The target was a helix-turn-helix (HTH) domain protein from archaea, or possibly just one domain of it, and the binder was a nanobody. No experiments stand behind the structures or binding outcomes described here; all are predictions.

Target sequence: MPLSNTTTRDDFSGRYTTEFPLSDFIEAIESLGLASTQDIAEEVGCSYDLAYRRLKELREKGEIEGRKIGNTYHWIPTSE

Starting nanobody: EVQLVESGGGLVQAGGSLRLSCVASGITELSDHLAWYRQPPGNERDWVATIYDDITFYADSVKGRFTVSRDNAKNTLYLQMNSLEPEDTATYYCWDYEHEIWGQGTLVTVSS

This is the structural model for those sequences.
Amino acid sequence: MPLSNTTTRDDFSGRYTTEFPLSDFIEAIESLGLASTQDIAEEVGCSYDLAYRRLKELREKGEIEGRKIGNTYHWIPTSE
Amino acid sequence: EVQLVESGGGLVQAGGSLRLSCVASGITELSDHLAWYRQPPGNERDWVATIYDDITFYADSVKGRFTVSRDNAKNTLYLQMNSLEPEDTATYYCWDYEHEIWGQGTLVTVSS
């Protein structure tokens, strides 16, 4: 039975497994600095959609910020 | 109140093409951050493609075959699906990341 699809995960409901913990996204932002959602998705090895949902969660928790530069939204660590 | 309405689904032979459309009902416009998802029969909903402003992103399974785009003048999101395969059979939904709303879906059936 193939298991490469996401049938055991729901990548659009906000329900997450330990496969892509929030710490992976924090580490990616720290490594890349100013980075787009796609840059972070590629660094972590997940889809654009999953990366966006996890990054939005981090922003809502106050751990990162977002800003639009030109036409592309970017994420940065909070400068506290 | 915003509702999204998908259209353009139908029955098509493998190798064929379809274009799906998604519009917002009422006075609210689609946001600049939109996606298509699909739910194959008996399976969970999978991400297909996203457009944020003019930048597009695709699931690996559809790259090179599907194109997401929008027409701001018509307030319409599109999904052009080429080289369709039976595995593309699904109900297709549009999603607005900003308003966090789904459409009702449009069925695409790809026969061999």

Residues are numbered sequentially along each chain, without an antibody scheme. The nanobody sat against a target helix, with its H33, W47, T50 and F57 gathered around target Y48, and F57 also touching target Q38. Binder Y37 hydrogen-bonded to target D49 and R53, while Y97 in CDR3 bonded to the same D49 and rested on target Y52. The binder's own Y52, in CDR2, lay against Y73 on a target strand. Salt bridges joined binder D32 and D53 to target K68, and binder E100 to target K56.

Each mutant was built on, and compared with, the parent sequence, meaning the best design up to that point.

## Mutant 1: Y52T/F57G

In CDR2, binder Y52 had leaned on target Y73, and F57 on target Q38 and Y48. When Y52T/F57G was modeled, the complex was greatly destabilized, and no reliable pose emerged. Removing two rings at once probably cost too much buried surface.

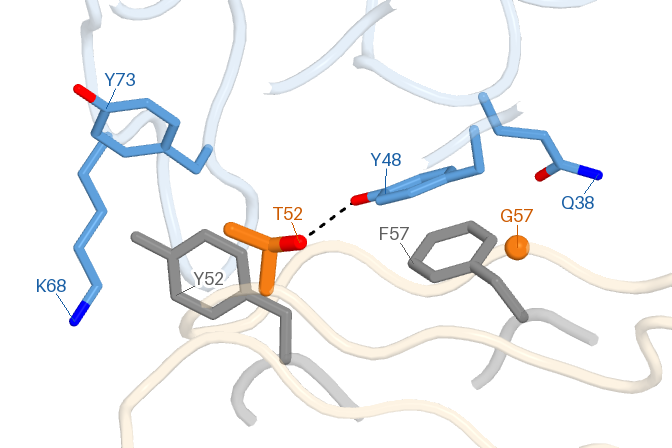
Y52T/F57G near target Q38, Y48, K68 and Y73, with old side chains in gray, new ones in orange and target residues in blue. Only one of the repeated predictions is pictured each time, with dashes for its possible hydrogen bonds; the text goes by what most predictions agree on, which may be fewer bonds.

## Mutant 2: F57S/Y97F

Binder F57 had covered target Q38 and Y48, while Y97 bonded to target D49 and lay on target Y52. With F57S/Y97F, the binder ended up with far worse predicted binding and could not be placed with confidence. Serine offers little packing surface and phenylalanine lacks the bonding hydroxyl, so either loss could have mattered.

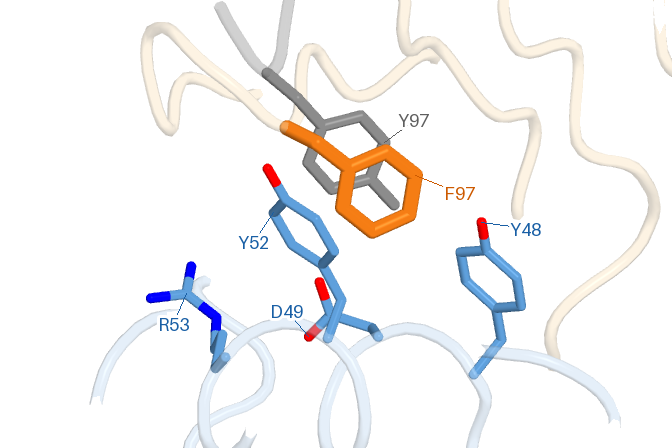
Y97F beside target Y48, D49, Y52 and R53.

## Mutant 3: H33F/T50F

H33 in CDR1 had hydrogen-bonded to target Y48 and touched both it and target Y52. T50 in CDR2 also met target Y48. After H33F/T50F, the binder likely bound much more loosely, and its position was uncertain. Phenylalanine cannot replace the histidine's hydrogen bond, and a ring at 50 may have crowded the target tyrosine.

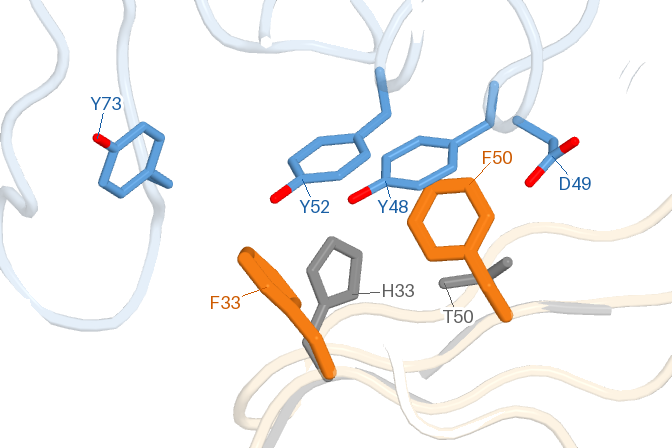
H33F/T50F laid onto the earlier design's pose, with target Y48, D49, Y52 and Y73.

## Mutant 4: F57Y/H99A

Binder F57 had rested against target Q38 and Y48, whereas H99 in CDR3 had no lasting contact. Introducing F57Y/H99A increased the predicted affinity, and this became the parent sequence. Y57 kept the same two partners, and A99 stayed free of the target. A hydroxyl may suit a ring lying beside a polar glutamine, but no new bond appeared, and neither change can take the credit alone.

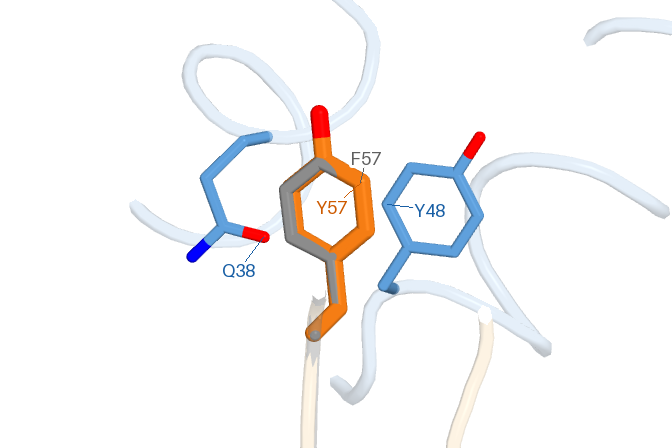
F57Y against target Q38 and Y48, with the old binder laid onto the new pose.

## Mutant 5: T50W/E100T

Binder T50 had touched target Y48, and E100 in CDR3 had paired with target K56 while lying near the like-charged target E60. With T50W/E100T, the binder likely ranked far below the parent sequence. No dependable pose was found. Tryptophan was plausibly too large for the threonine's space, and the second change removed the charge needed for the salt bridge.

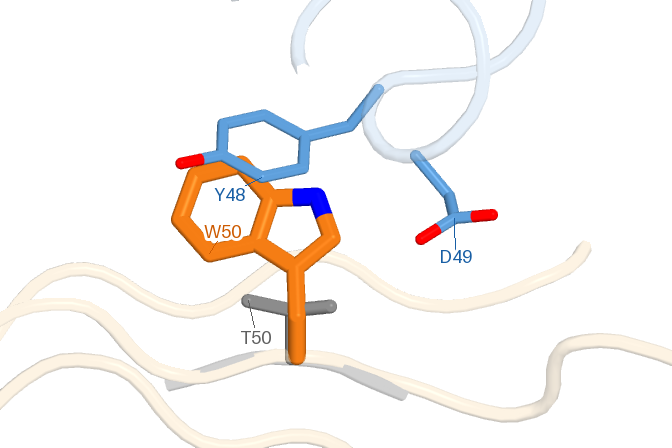
T50W laid onto the earlier design's pose, near target Y48 and D49.

## Mutant 6: T50Q/Y57V

Binder T50 and Y57 had both met target Y48, with Y57 also reaching target Q38. When T50Q/Y57V was modeled, the complex was strongly destabilized and had no well-defined arrangement. A longer polar chain at 50 and a short branched one at 57 probably made a poor seat for the target's ring.

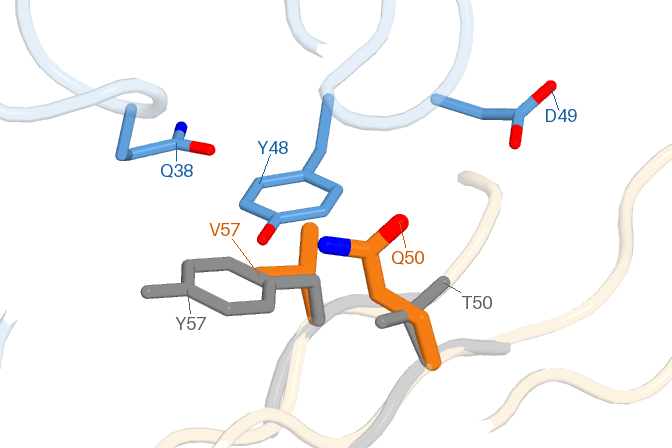
T50Q/Y57V laid onto the earlier design's pose, with target Q38, Y48 and D49.

## Mutant 7: Y57W/E98M

Binder Y57 had lain across target Q38 and Y48, and E98 in CDR3 only grazed target Y52. As for Y57W/E98M, predicted binding ended up much worse. Yet W57 kept both contacts and added a hydrogen bond to target Q38, M98 grazed the target as before, and the backbone of binder R45 gained a bond to target R15. The contacts did not explain the loss, a reminder that extra hydrogen bonds need not mean a better design.

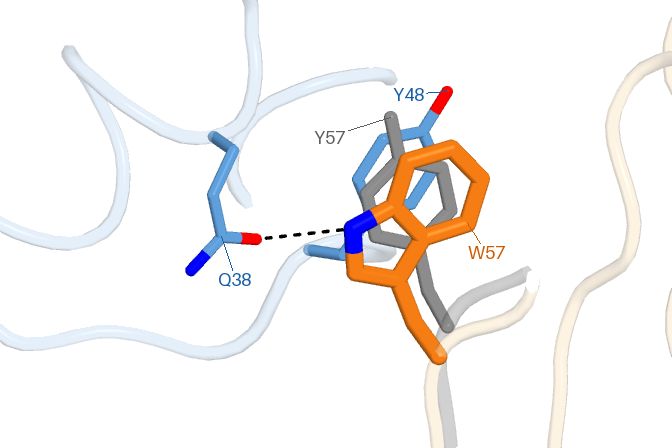
Y57W next to target Q38 and Y48.

## Mutant 8: D53Y/Y97Q

D53 in CDR2 had formed a salt bridge with target K68, and binder Y97 had engaged target D49 and Y52. After D53Y/Y97Q, the binder likely held on far more weakly, with no trustworthy placement. Losing a charge pair on one side of the site and an aromatic contact on the other may have been too much together.

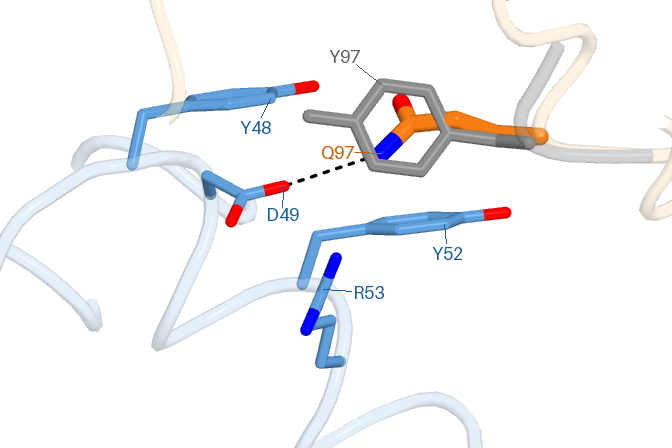
Y97Q among target Y48, D49, Y52 and R53.

## Mutant 9: Y52G/E100K

Binder Y52 had rested on target Y73, and E100 had sat between attraction to target K56 and repulsion from target E60. Introducing Y52G/E100K decreased the predicted affinity.

G52 made no stable contact, while K100 paired with target E60 but now faced a like charge in K56. The pose shifted. Binder E98 took over the bridge to K56, and binder D53 and Y97 picked up contacts with target K68 and R53, respectively. Binder H33 lost its packing against target Y48, as did R45 against target F12. The reversal traded one repulsion for another and apparently could not make up for the missing ring.

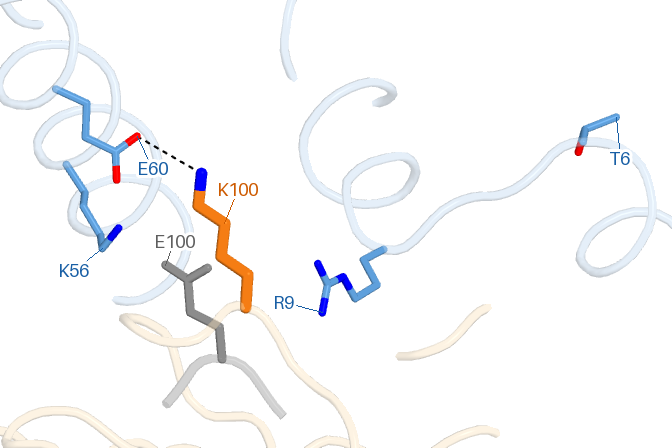
E100K with target K56 and E60, and T6 and R9 nearby.

## Mutant 10: D53E/Y97F

Binder D53 had paired with target K68, and Y97 had offered its hydroxyl to target D49 and its ring to target Y52. With D53E/Y97F, the binder likely ranked below the parent sequence. E53 kept the salt bridge and also lay against the lysine. F97 kept the ring contact but lost the hydrogen bond, and binder H33 let go of target Y48. The missing hydroxyl was a plausible cause, though the longer acid could also have disturbed the fit.

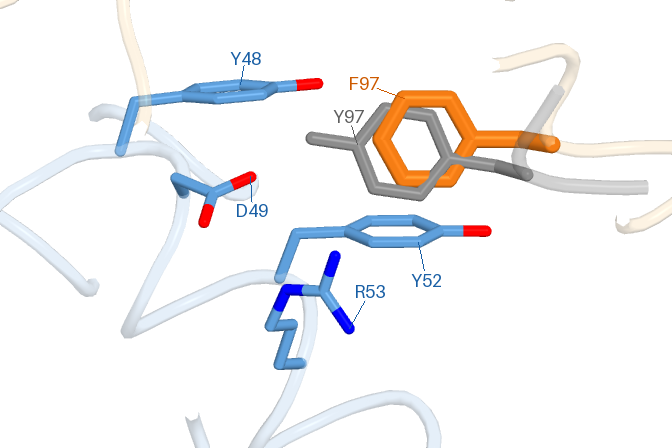
Y97F with target Y48, D49, Y52 and R53 around it.

## Mutant 11: I55N/E98D

I55 in CDR2 had only brushed target N71 and T72, and binder E98 had just reached target Y52. When I55N/E98D was modeled, the complex was stabilized, and this became the parent sequence, with F57Y/H99A retained.

N55 hydrogen-bonded to target T72 and to the backbone of target N71. D98 had no persistent contact, and binder H33 stopped packing against target Y48 while keeping its hydrogen bond. An amide probably suited this polar patch better than a hydrocarbon, although the two changes were not separated.

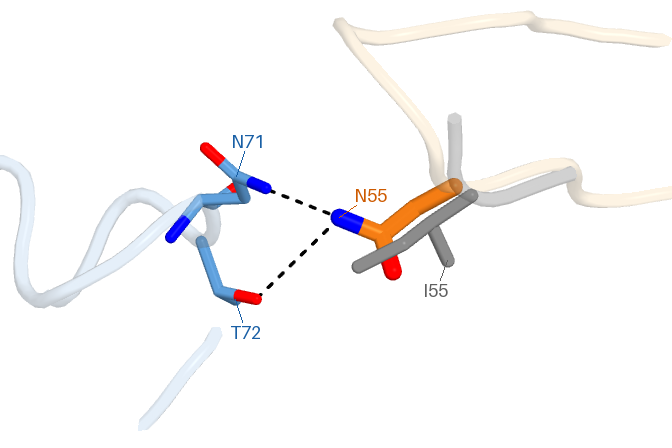
I55N beside target N71 and T72.

## Mutant 12: Y57R/Y97F

Binder Y57 had covered target Q38 and Y48, and Y97 had contacted target D49 and Y52. With Y57R/Y97F, the binder ended up far worse in predicted binding, and its pose was unresolved. F97 had still allowed a pose in mutant 10, which cast suspicion on the flexible, charged arginine, though the backgrounds differed.

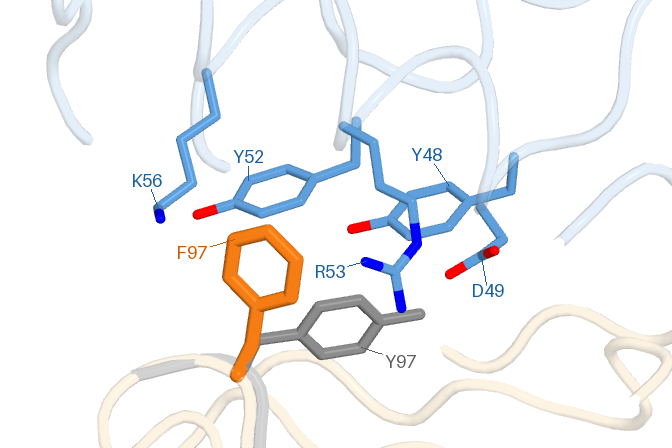
Y97F laid onto the earlier design's pose, near target Y48, D49, Y52, R53 and K56.

## Mutant 13: Y52E/Y97M

Binder Y52 had leaned on target Y73, while Y97 bonded to target D49 and lay against target Y52. After Y52E/Y97M, the binder likely bound much less tightly.

The pose moved, with E52 touching and hydrogen-bonding to target Y48 instead of Y73. M97 still met target Y52 but could not bond to D49. Binder D53 gained contact with target N71, while N55 lost its bond to that residue's backbone. In the framework, Y37 left target F12 and E44 lost a salt bridge to target R15. The two tyrosines had probably helped set the orientation of the whole binder.

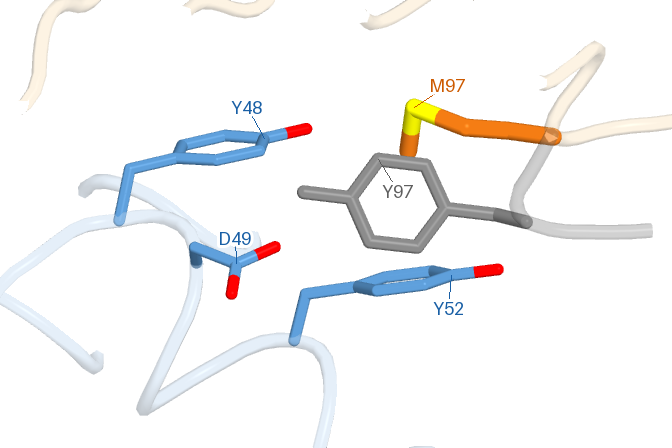
Y97M near target Y48, D49 and Y52.

## Mutant 14: T50V/D54Q

Binder T50 had touched target Y48, and D54 in CDR2 had hydrogen-bonded to target N71. Introducing T50V/D54Q lowered the predicted affinity. Valine, close to threonine in shape, preserved the Y48 contact, but Q54 only skimmed N71. The lost bond was the more visible explanation, though the threonine's hydroxyl might also have mattered.

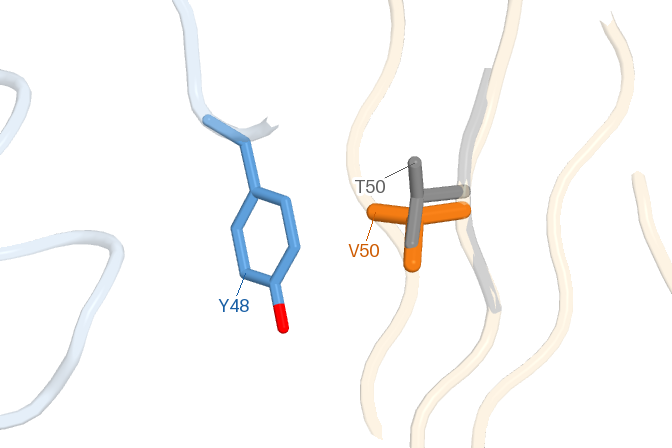
T50V against target Y48.

## Mutant 15: N55K/W95D

Binder N55 had bonded to target N71 and T72, and W95 in CDR3 had made only glancing contact with target R53. With N55K/W95D, the binder likely fell below the parent sequence. K55 merely brushed its two neighbors, and D95 formed no salt bridge or other lasting contact. Binder D54 lost its bond to target N71, although H33 regained packing on target Y48. Lysine was probably too long to reproduce the amide's bonds.

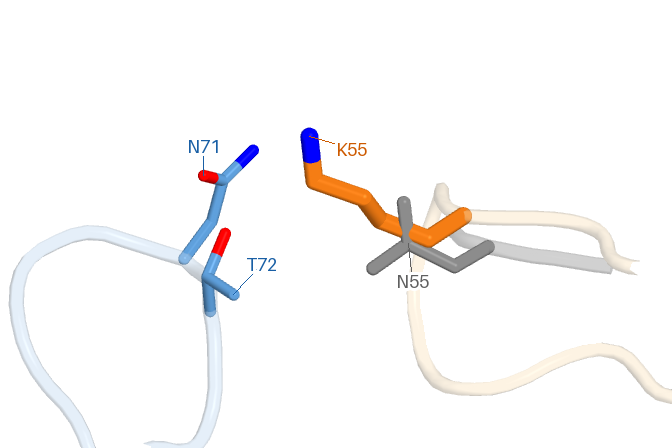
N55K near target N71 and T72.

## Mutant 16: N55G/A99S

Binder N55 had held target T72 and the backbone of N71, while A99 had no regular partner. When N55G/A99S was modeled, the complex was severely destabilized. Neither new residue engaged the target, and the pose shifted, bringing binder D53 against target N71 and breaking the bridge from binder E44 to target R15. Glycine removed the bonding side chain and may also have loosened CDR2, though a contribution from S99 could not be excluded.

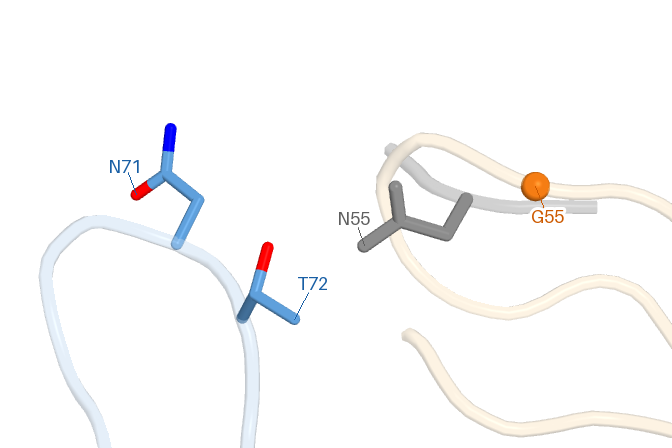
N55G with target N71 and T72.

## Mutant 17: D54T/N55S

Binder D54 and N55 had together hydrogen-bonded to target N71, with N55 also bonding to target T72. As for D54T/N55S, the binder ended up with weaker predicted binding. The pose shifted, and neither residue kept hold of the target. Being polar was apparently not enough, perhaps because these hydroxyls had too short a reach.

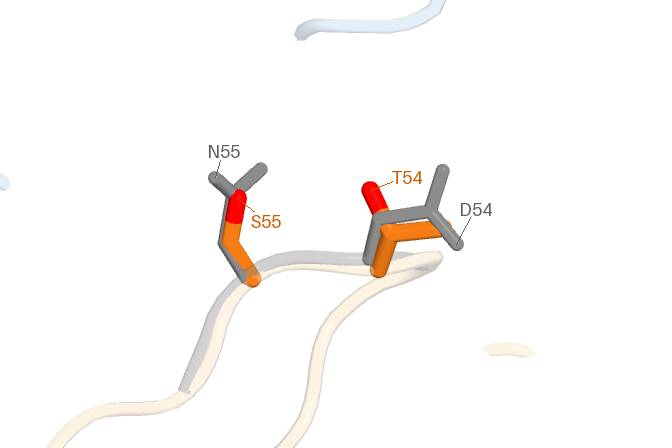
D54T/N55S with the old binder laid onto the new pose, where no target residue is close enough to be drawn.

## Mutant 18: D53P/Y97K

Binder D53 had bridged to target K68, and Y97 had engaged target D49 and Y52. After D53P/Y97K, the binder likely bound far more loosely, and no convincing pose remained. Proline removed the charge and may have distorted CDR2. Lysine could in principle have paired with target D49, but it offered no ring for target Y52.

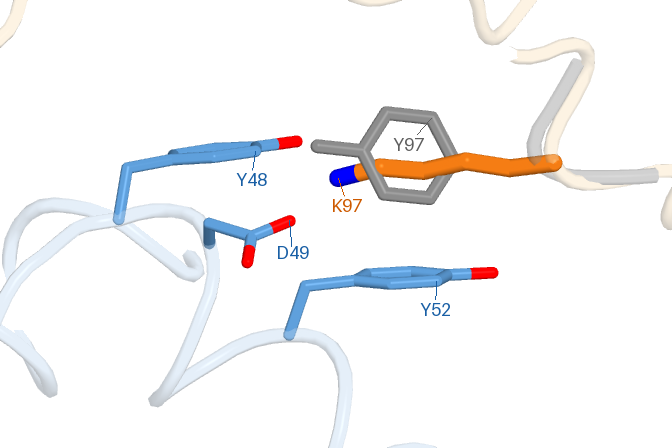
Y97K laid onto the earlier design's pose, with target Y48, D49 and Y52.

## Mutant 19: H33Y/Y52Q

Binder H33 had bonded to target Y48 and touched target Y52, while binder Y52 lay on target Y73. Introducing H33Y/Y52Q reduced the predicted affinity.

In a shifted pose, Y33 bonded to target Y48 and packed against both it and Y73. Q52 touched target T72 and bonded to the backbone of Y73, and binder D53 bonded to target N71. The framework, however, lost the links from Y37, E44 and W47 to target R53, R15 and S47, respectively. Gains in the loops seem to have come at the framework's expense.

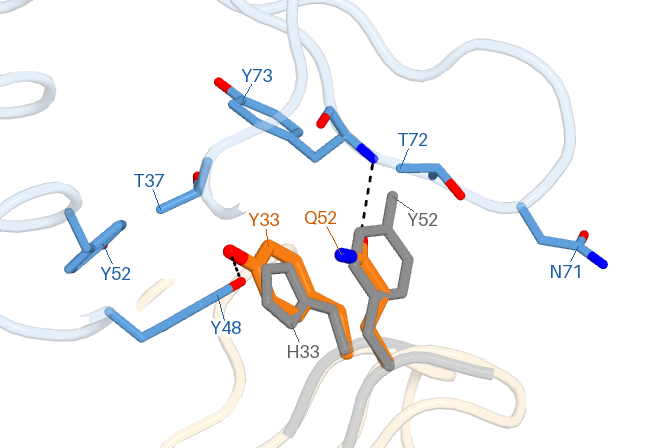
H33Y/Y52Q with the old binder laid onto the new pose, among target T37, Y48, Y52, N71, T72 and Y73.

## What the predictions favor

The best design overall was mutant 11, which carried I55N/F57Y/E98D/H99A. It was predicted to bind far better than the start, with a moderately confident interface.

Final nanobody: EVQLVESGGGLVQAGGSLRLSCVASGITELSDHLAWYRQPPGNERDWVATIYDDNTYYADSVKGRFTVSRDNAKNTLYLQMNSLEPEDTATYYCWDYDAEIWGQGTLVTVSS

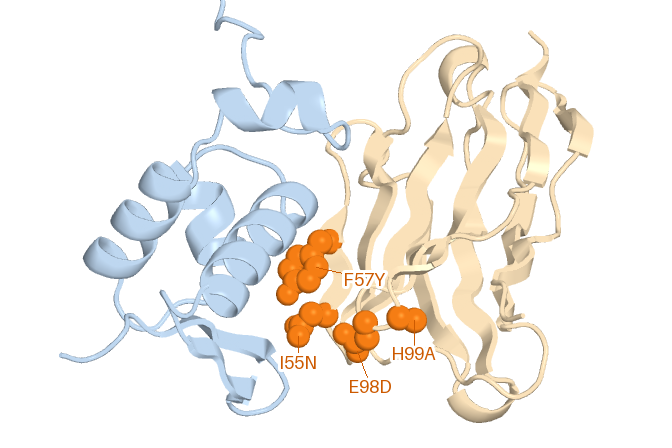
The whole final complex, with the target in pale blue, the binder in pale orange and side chains that differ from the start as orange spheres.

Because changes always came in pairs, preferences at single positions remain inferences. Around target Y48, the predictions favored a hydrogen-bonding histidine at binder position 33, a compact threonine at 50 and a tyrosine at 57, with phenylalanine also workable there. They favored tyrosine at 97, serving both target D49 and Y52, and at binder position 52 against target Y73.

The edges called for polar side chains of the right reach: an acid at 53 for target K68, aspartate at 54 and asparagine at 55 for target N71 and T72, and glutamate at 100 for target K56. Binder positions 98 and 99 made no lasting contact in the final design. The unchanged framework also carried much of the interface, with Y37 on target D49 and R53, W47 on target S47, Y48 and D49, and E44 on target R15, while Y37, R45 and W102 surrounded target F12.

The predictions argued against bulk at binder position 50, removing the rings at 52, 57 or 97, dropping the hydroxyl at 97, and replacing the short hydrogen-bonding pair at 54 and 55. They also gave no support to new loop contacts that pulled the framework away from the target.